# Tuning a minibinder against a fungal lipid transfer protein

The target is a phosphatidylglycerol/phosphatidylinositol transfer protein from Boletales.

Target sequence: MKFSTLFALPVLATAALAQQILIKSPVAGSKVGEGSKITVEIERPDFQSSSQEVAVVIAMNMCRPTCFPGQSLGHILYNGPFNPQVPNPNPDHLQPFQNFTVQVPPGFMGNSVLTVTHVALIGAGPIAWMEEQNVTLVVL

Starting binder sequence: SSEDEENEAIIENLKVSIEALKIKLAAAGNDGKKRRKLRKFIRKTKSYLREAKADKSKARALYEKHYALVEELRRQQ

Co-folded model of the target and the binder:
Amino acid sequence: MKFSTLFALPVLATAALAQQILIKSPVAGSKVGEGSKITVEIERPDFQSSSQEVAVVIAMNMCRPTCFPGQSLGHILYNGPFNPQVPNPNPDHLQPFQNFTVQVPPGFMGNSVLTVTHVALIGAGPIAWMEEQNVTLVVL
Amino acid sequence: SSEDEENEAIIENLKVSIEALKIKLAAAGNDGKKRRKLRKFIRKTKSYLREAKADKSKARALYEKHYALVEELRRQQ
């Protein structure tokens, strides 16, 4: 009687494709002046699934006291189209991104959260995709 | 615990707010009315910080008072 111990390695199924943006700038914990103009860089990594960009909303809220207040966005700094691009030429192999110049709301102070809400249409369906990404800032 | 994290966030936010108010005061120039108001807000915020450090069970109530002060300052810009 021969005992066979053939272990079939499971193939890692990466069937879940998520289209998630990254807030590349400002970085978490950045100190920004109230009322100042800042650049928000939003990267959308290329995914293998087709997508259509719908919009982004960039908002700030003061932490009260938690910095991830869920559904309350606070002050809207941008609401409009999202058209991420790569530089031409692209020697650093950057993912598509777009920079937005926004104003830190006058009168803000202390720990605050910058939230980017992103809406896209994914695949042939299409499936509606909605996500939020956030970063904590310190407003001086 | 999440309450301890919240209390630490409140204390840090009060410290940062004092720094922000001092920057505004330094930038106020010759506006005596604005300078007096900012000094008053700094004193109140420092008092909230001292009370919150002394008794963390009061921290959320003190933060709500601080937040109301920040909103008042914002309305008057």

Every structure and every effect on binding described here is computed, not measured.

Variant 1. E6A+E64Y changes the binder's Glu6, which rests against the target's Pro65 from helix 1, and Glu64, which has no steady partner on helix 3. Binding after E6A+E64Y is predicted to be weaker, so the starting design remains the running best. The variant has no reliable placement on the target. Alanine may be too short to reach the proline, but either substitution could be responsible.

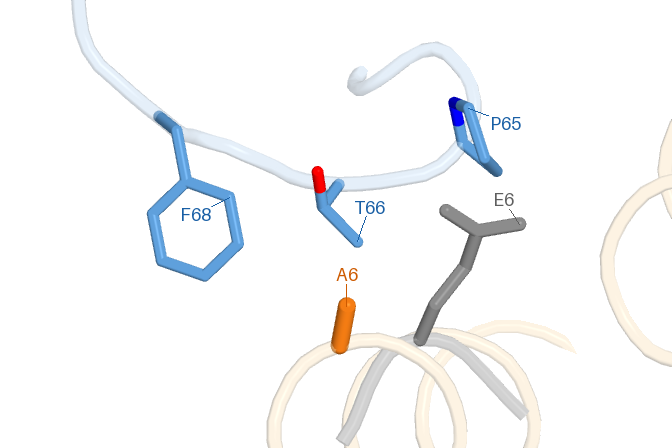
E6A near the target's Pro65, Thr66 and Phe68, with the old side chain in gray, the new one in orange and target residues in blue. These views use one predicted model apiece and draw its polar contacts as dashes; the text counts only contacts that most of the models share.

Variant 2. R60Y+R74V replaces two arginines on the binder's helix 3. Arg60 grazes the target's Arg64 and Pro65, while Arg74 hydrogen-bonds to the target's His75 and lies against Gly107. For R60Y+R74V, the model expects binding to fall, and the pair is dropped. No convincing pose emerges. Valine lacks arginine's reach, though its effect cannot be separated from the tyrosine's.

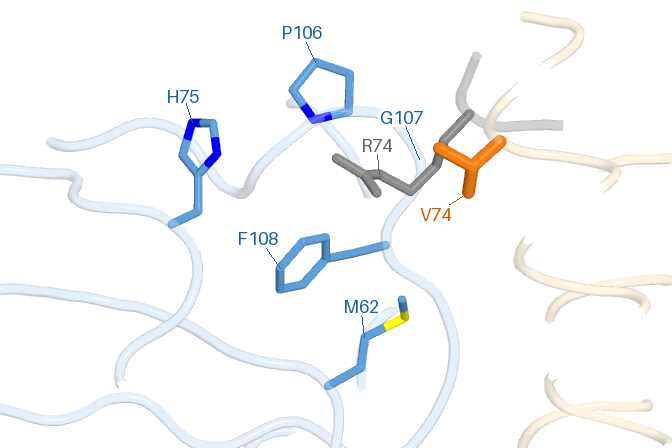
R74V with the target's Met62, His75, Pro106, Gly107 and Phe108.

Variant 3. E6R reverses the charge of the binder's Glu6, the residue leaning on the target's Pro65. Predicted engagement of the target wanes sharply, and glutamate stays. The docking is too uncertain to show new contacts. One possibility is that a positive charge is unwelcome near a target loop that already carries Arg64.

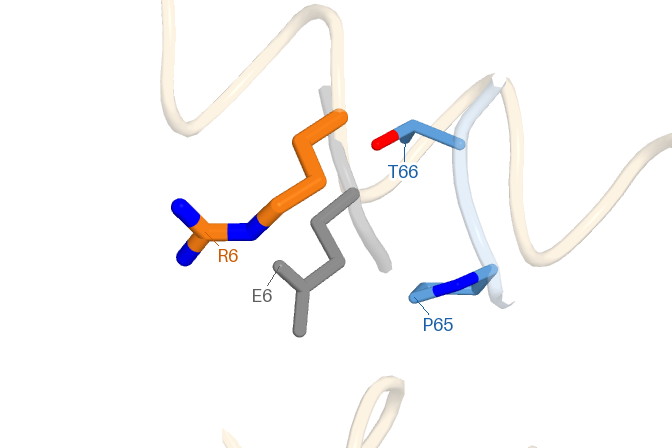
E6R beside the target's Pro65 and Thr66.

Variant 4. K24L puts leucine on helix 1 where the binder's Lys24 forms a salt bridge with the target's Glu34. Predicted affinity for the K24L variant goes down, so lysine is retained. The model finds no pose it trusts. Leucine cannot pair with a carboxylate, which suggests that this bridge helps position the binder.

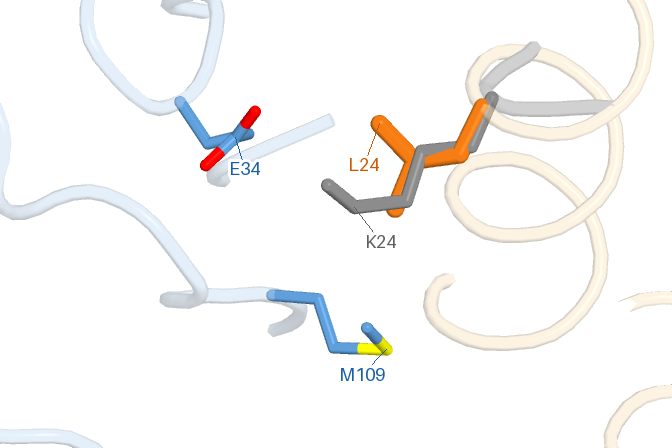
K24L, laid onto the earlier design's pose, with the target's Glu34 and Met109.

Variant 5. E12S shortens the binder's Glu12, a helix 1 residue that only brushes the target's Asn111. Binding after E12S is predicted to be stronger, and this becomes the running best. Ser12 hydrogen-bonds to Asn111, and the neighboring binder residue Asn13 gains a hydrogen bond to the backbone of the target's Pro65. A short hydroxyl side chain seems to fit this spot better than a long, flexible acid.

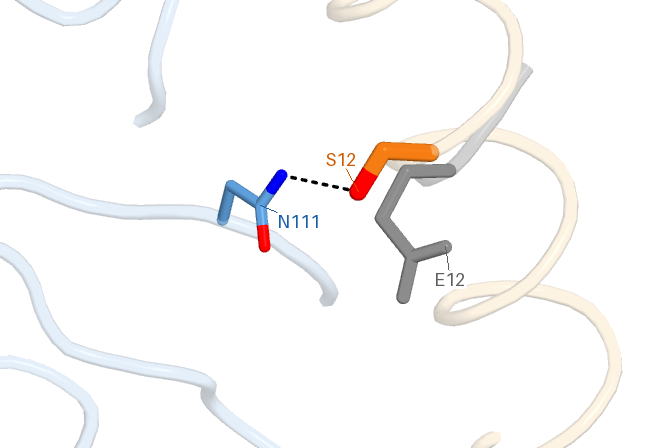
E12S next to the target's Asn111.

Variant 6. Y63F removes the hydroxyl from the binder's Tyr63 on helix 3. The tyrosine sits against the target's Arg64 and Pro65 and hydrogen-bonds to the backbone of Cys63. For Y63F, the model expects binding to rise, and the substitution is carried forward. Phe63 gives up the hydrogen bond but keeps both packing partners. The ring is probably what matters, since aromatic faces pair well with proline and arginine, while a hydroxyl may not repay the cost of shedding its water.

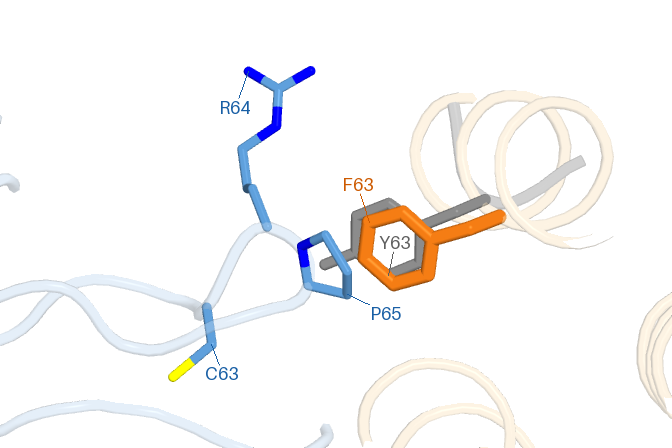
Y63F against the target's Cys63, Arg64 and Pro65.

Variant 7. R74M takes the charge off the binder's Arg74, which in the running best lies against the target's Gly107. Predicted engagement of the target persists essentially unchanged, so arginine stays. Met74 touches the target's Met62 and Phe108 as well as Gly107, with no clear benefit. A long side chain appears to serve here whether or not it is charged.

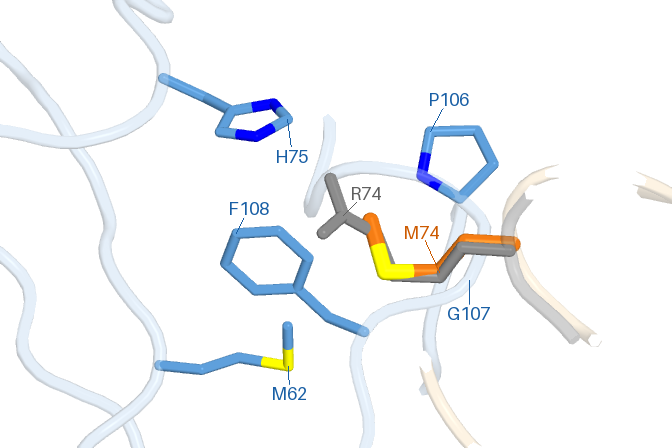
R74M among the target's Met62, His75, Pro106, Gly107 and Phe108.

Variant 8. I23V+Y67W trims the binder's Ile23, which contacts the target's Leu140, and enlarges Tyr67, which covers the target's Met62 and Arg64. Predicted affinity for this variant goes up, and both substitutions join the running best. Trp67 keeps the same partners, while Val23 only skims Leu140. The binder's Asn13 leaves the target's Asn111 and bonds to the backbone of Cys63, and the binder's Glu6 comes off Pro65. Tryptophan's broader ring is a plausible source of the gain, but neither substitution is tested alone.

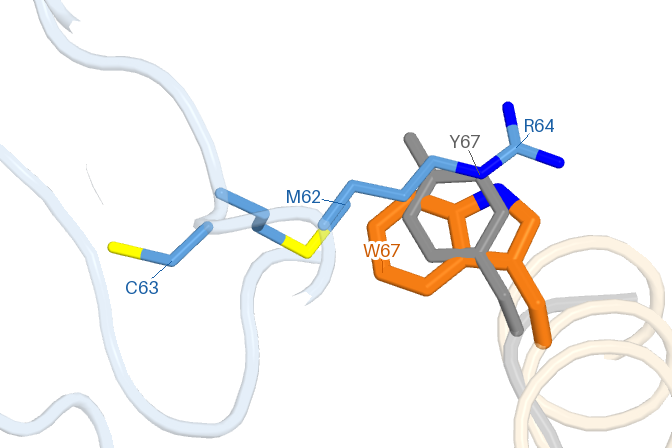
Y67W with the target's Met62, Cys63 and Arg64.

Variant 9. I10V removes one methyl group from the binder's Ile10, which meets the target's Pro65 from helix 1. Binding after I10V is predicted to be about the same, and the running best is unchanged. Valine still reaches the proline, so the extra carbon seems dispensable. Farther along the helix, Lys24 loses a contact with the target's Met109 at no evident cost.

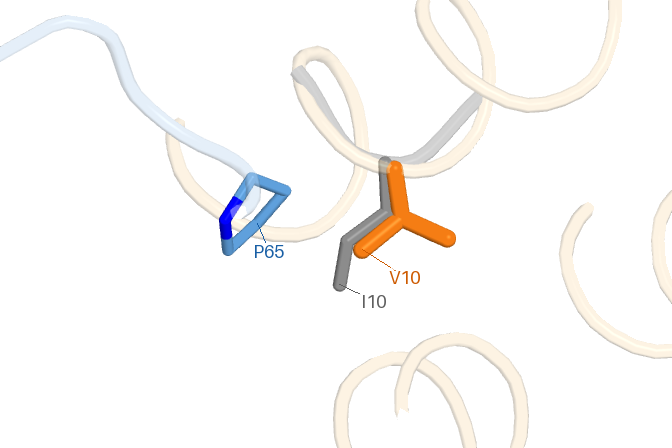
I10V beside the target's Pro65.

Variant 10. N13F places an aromatic ring where the binder's Asn13 hydrogen-bonds to the backbone of the target's Cys63. For N13F, the model expects binding to fall, and the substitution is discarded. Phe13 presses against the target's Pro65 and Asn111 but cannot make the hydrogen bond. The ring may be too bulky for this partly polar gap.

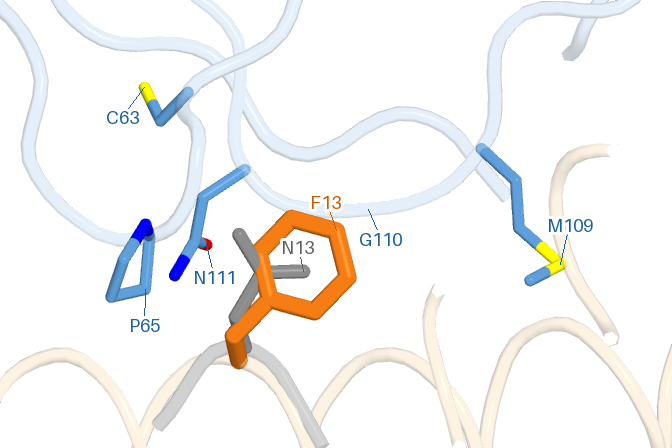
N13F amid the target's Cys63, Pro65, Met109, Gly110 and Asn111.

Variant 11. R60G+F63V+E64K changes three helix 3 residues facing one target loop. The binder's Arg60 brushes that loop, Phe63 lies on its Arg64 and Pro65, and Glu64 now forms a salt bridge with that same arginine. Predicted engagement wanes steeply, and none of the three is kept. Gly60 and Lys64 have no steady partners, and Val63 reaches only Pro65. Helix 1's Asn13 gains contacts, but the binder's Lys24 and Val70 slip off the target's Met109. Losing both the ring and the acid beside the target's Arg64 is a likely cause, and glycine may also loosen the helix.

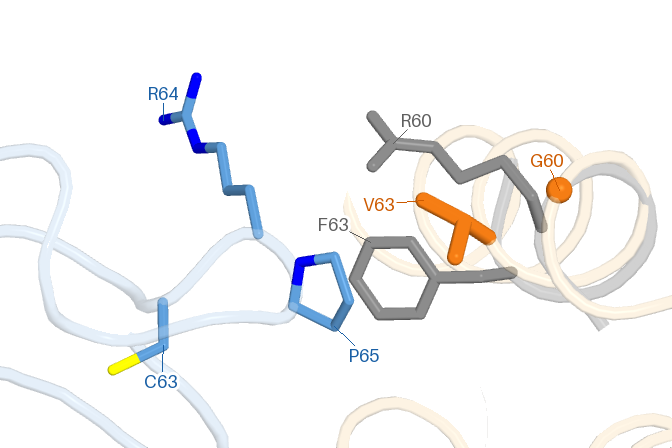
F63V and R60G by the target's Cys63, Arg64 and Pro65.

Variant 12. Q77N shortens the binder's final residue, Gln77, which hydrogen-bonds to the target's Glu34 and rests on Gly107. Predicted affinity for the Q77N variant stays about the same, so glutamine remains. Asn77 preserves the hydrogen bond and lets go of the glycine, suggesting that this bit of packing adds little.

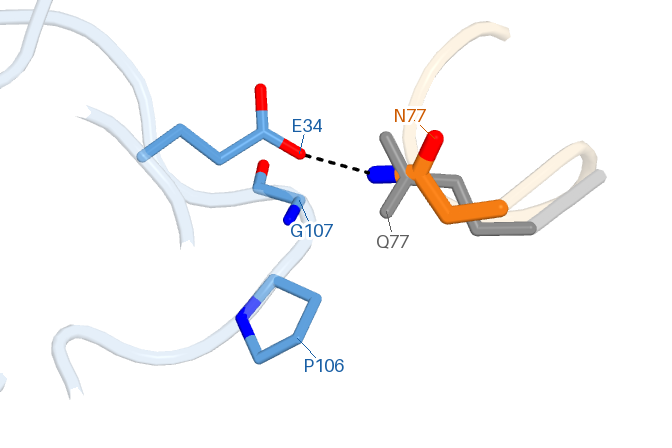
Q77N near the target's Glu34, Pro106 and Gly107.

Variant 13. F63P+E64N+R74E alters both ends of the contact face on helix 3. The binder's Phe63 covers the target's Arg64 and Pro65, Glu64 pairs with that arginine, and Arg74 now touches the target's Met62 and Gly107. Binding after these substitutions is predicted to be much weaker, and the running best stands. No dependable pose is found. Proline can distort a helix, asparagine cannot form the salt bridge, and Glu74 could repel the target's Glu34, but the share of each is unknown.

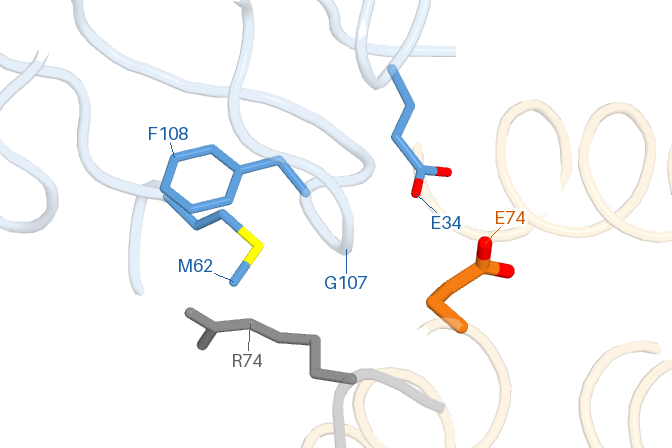
R74E, laid onto the earlier design's pose, with the target's Glu34, Met62, Gly107 and Phe108.

Variant 14. N13V+F63D replaces the binder's Asn13, bonded to the backbone of the target's Cys63, and Phe63, seated on the target's Arg64 and Pro65. For N13V+F63D, the model expects binding to fall a long way, and both are set aside. The binder has no well-defined position on the target. Removing a hydrogen bond and an aromatic contact together may leave this loop with too little to hold it.

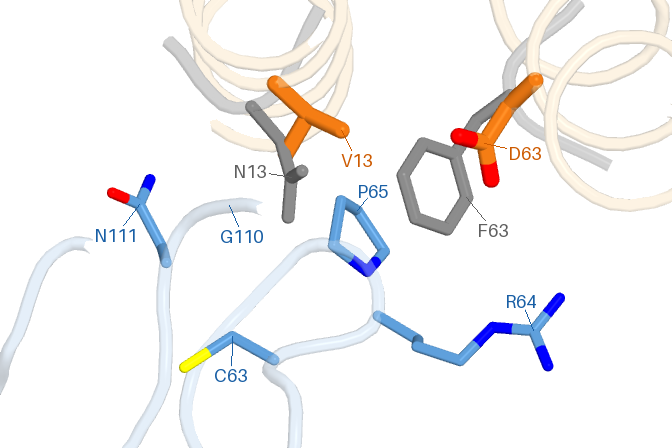
N13V and F63D around the target's Cys63, Arg64, Pro65, Gly110 and Asn111.

Variant 15. N13S+S17G+L69I shrinks two helix 1 residues and reshapes one on helix 3. The binder's Asn13 bonds to the target's Cys63 backbone, Ser17 grazes the target's Met109 and Gly110, and Leu69 has no steady partner. Predicted engagement intensifies, and all three enter the running best. Ser13 lightly touches the target's Pro65 and Asn111, Gly17 skims Met109, and Ile69 still has no partner. The binder's Val23 now packs against the target's Leu140. Smaller side chains might let helix 1 settle more snugly, but the contacts do not single out a cause. The Asn13 hydrogen bond is evidently not essential.

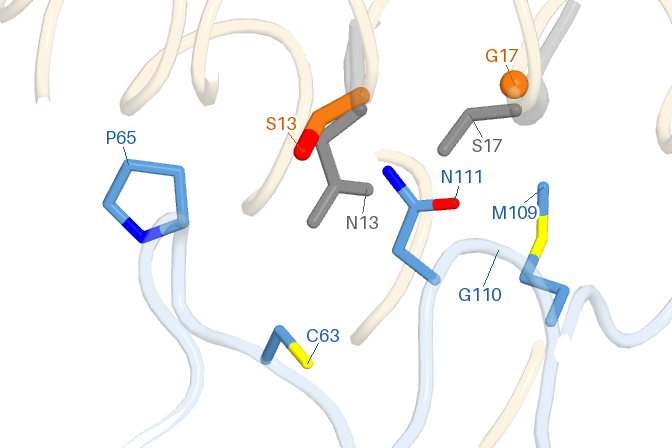
N13S and S17G facing the target's Cys63, Pro65, Met109, Gly110 and Asn111.

Variant 16. I10V is tried on the new running best, where the binder's Ile10 still contacts the target's Pro65. Predicted affinity stays about the same, and isoleucine is kept. Val10 holds the proline contact, while the binder's Gln77 gains a hydrogen bond to the target's Gly107 backbone and Val23 loses its packing on Leu140. Either branched hydrophobic residue seems adequate at position 10.

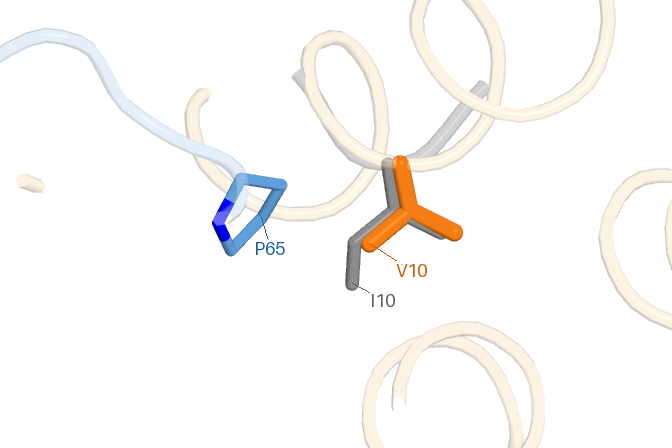
I10V with the target's Pro65.

Variant 17. F63D, this time alone, puts an acid in place of the binder's Phe63 on the target's Arg64 and Pro65. Binding after F63D is predicted to be weaker, so phenylalanine stays. Asp63 scarcely reaches the proline and forms no salt bridge with the arginine, and the binder's Val23 also eases off the target's Leu140. This site appears to want a broad ring more than an opposite charge.

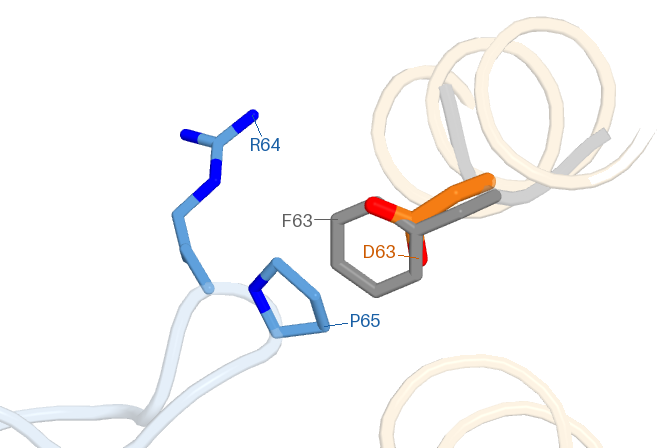
F63D next to the target's Arg64 and Pro65.

Variant 18. F63A+W67V+R74S cuts back three large side chains on helix 3. The binder's Phe63 covers the target's Arg64 and Pro65, Trp67 covers Met62 and Arg64, and Arg74 reaches Met62 and Gly107. For this variant, the model expects binding to fall sharply, and it is rejected. Ala63 keeps only Pro65, Val67 just grazes Arg64, and Ser74 hardly meets Gly107. On helix 1, Ala9 loses the target's Pro65 and Thr66, and Ser12 loses its bond to Asn111. The large residues probably act together to seat both helices.

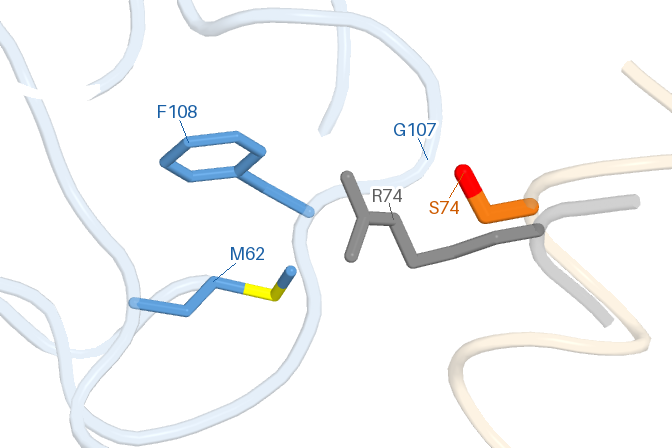
R74S with the target's Met62, Gly107 and Phe108.

Variant 19. E19K reverses the charge of the binder's Glu19, which forms a salt bridge with the target's Lys31 and lies against Leu140. Predicted engagement persists with little change, and glutamate remains. Lys19 loses the bridge but still contacts the leucine. Unlike the pairing at position 24, this charge pair seems to contribute little.

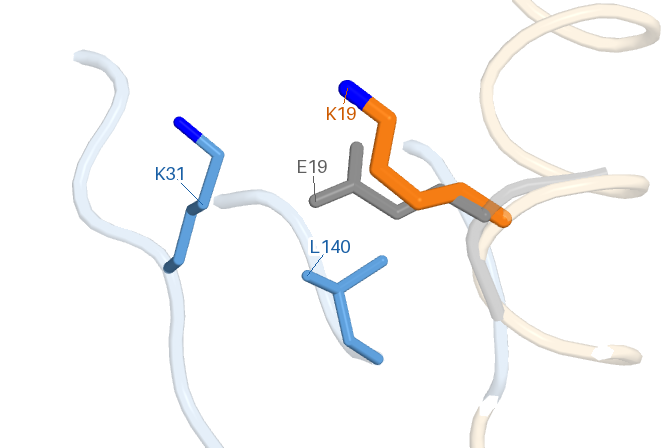
E19K beside the target's Lys31 and Leu140.

The overall best is variant 15, which carries E12S+N13S+S17G+I23V+Y63F+Y67W+L69I. It is predicted to bind far better than the starting design, and its interface is modelled with confidence.

Final binder sequence: SSEDEENEAIISSLKVGIEALKVKLAAAGNDGKKRRKLRKFIRKTKSYLREAKADKSKARALFEKHWAIVEELRRQQ

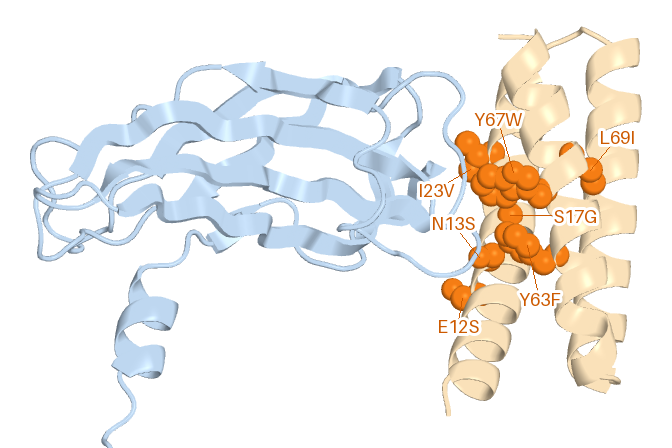
The final complex, with the target in pale blue, the binder in pale orange and side chains that differ from the start as orange spheres.

What does this target want from a binder? The predictions favor large aromatic side chains over the target's Met62, Arg64 and Pro65, with phenylalanine at binder position 63 and tryptophan, adopted as part of a pair, at 67. On the same helix, the best design has an acid at 64 facing the target's Arg64, valine at 70 against Met62 and Met109, and a long side chain at 74, where arginine and methionine do about equally well.

On helix 1, the predictions favor serine at 12 for the target's Asn111, lysine at 24 for Glu34, and isoleucine or valine at 10 for Pro65. Small residues at 13 and 17 look suitable, though they arrive as part of a group. The binder's Val16, Ala20, Leu21 and Val23 form a nonpolar face against the target's Met109, Gly110, Val138 and Leu140, while position 19 tolerates either charge and 77 either amide. The predictions argue against arginine at 6, a bulky ring at 13, leucine at 24, aspartate at 63, and stripping several large side chains from helix 3 at once.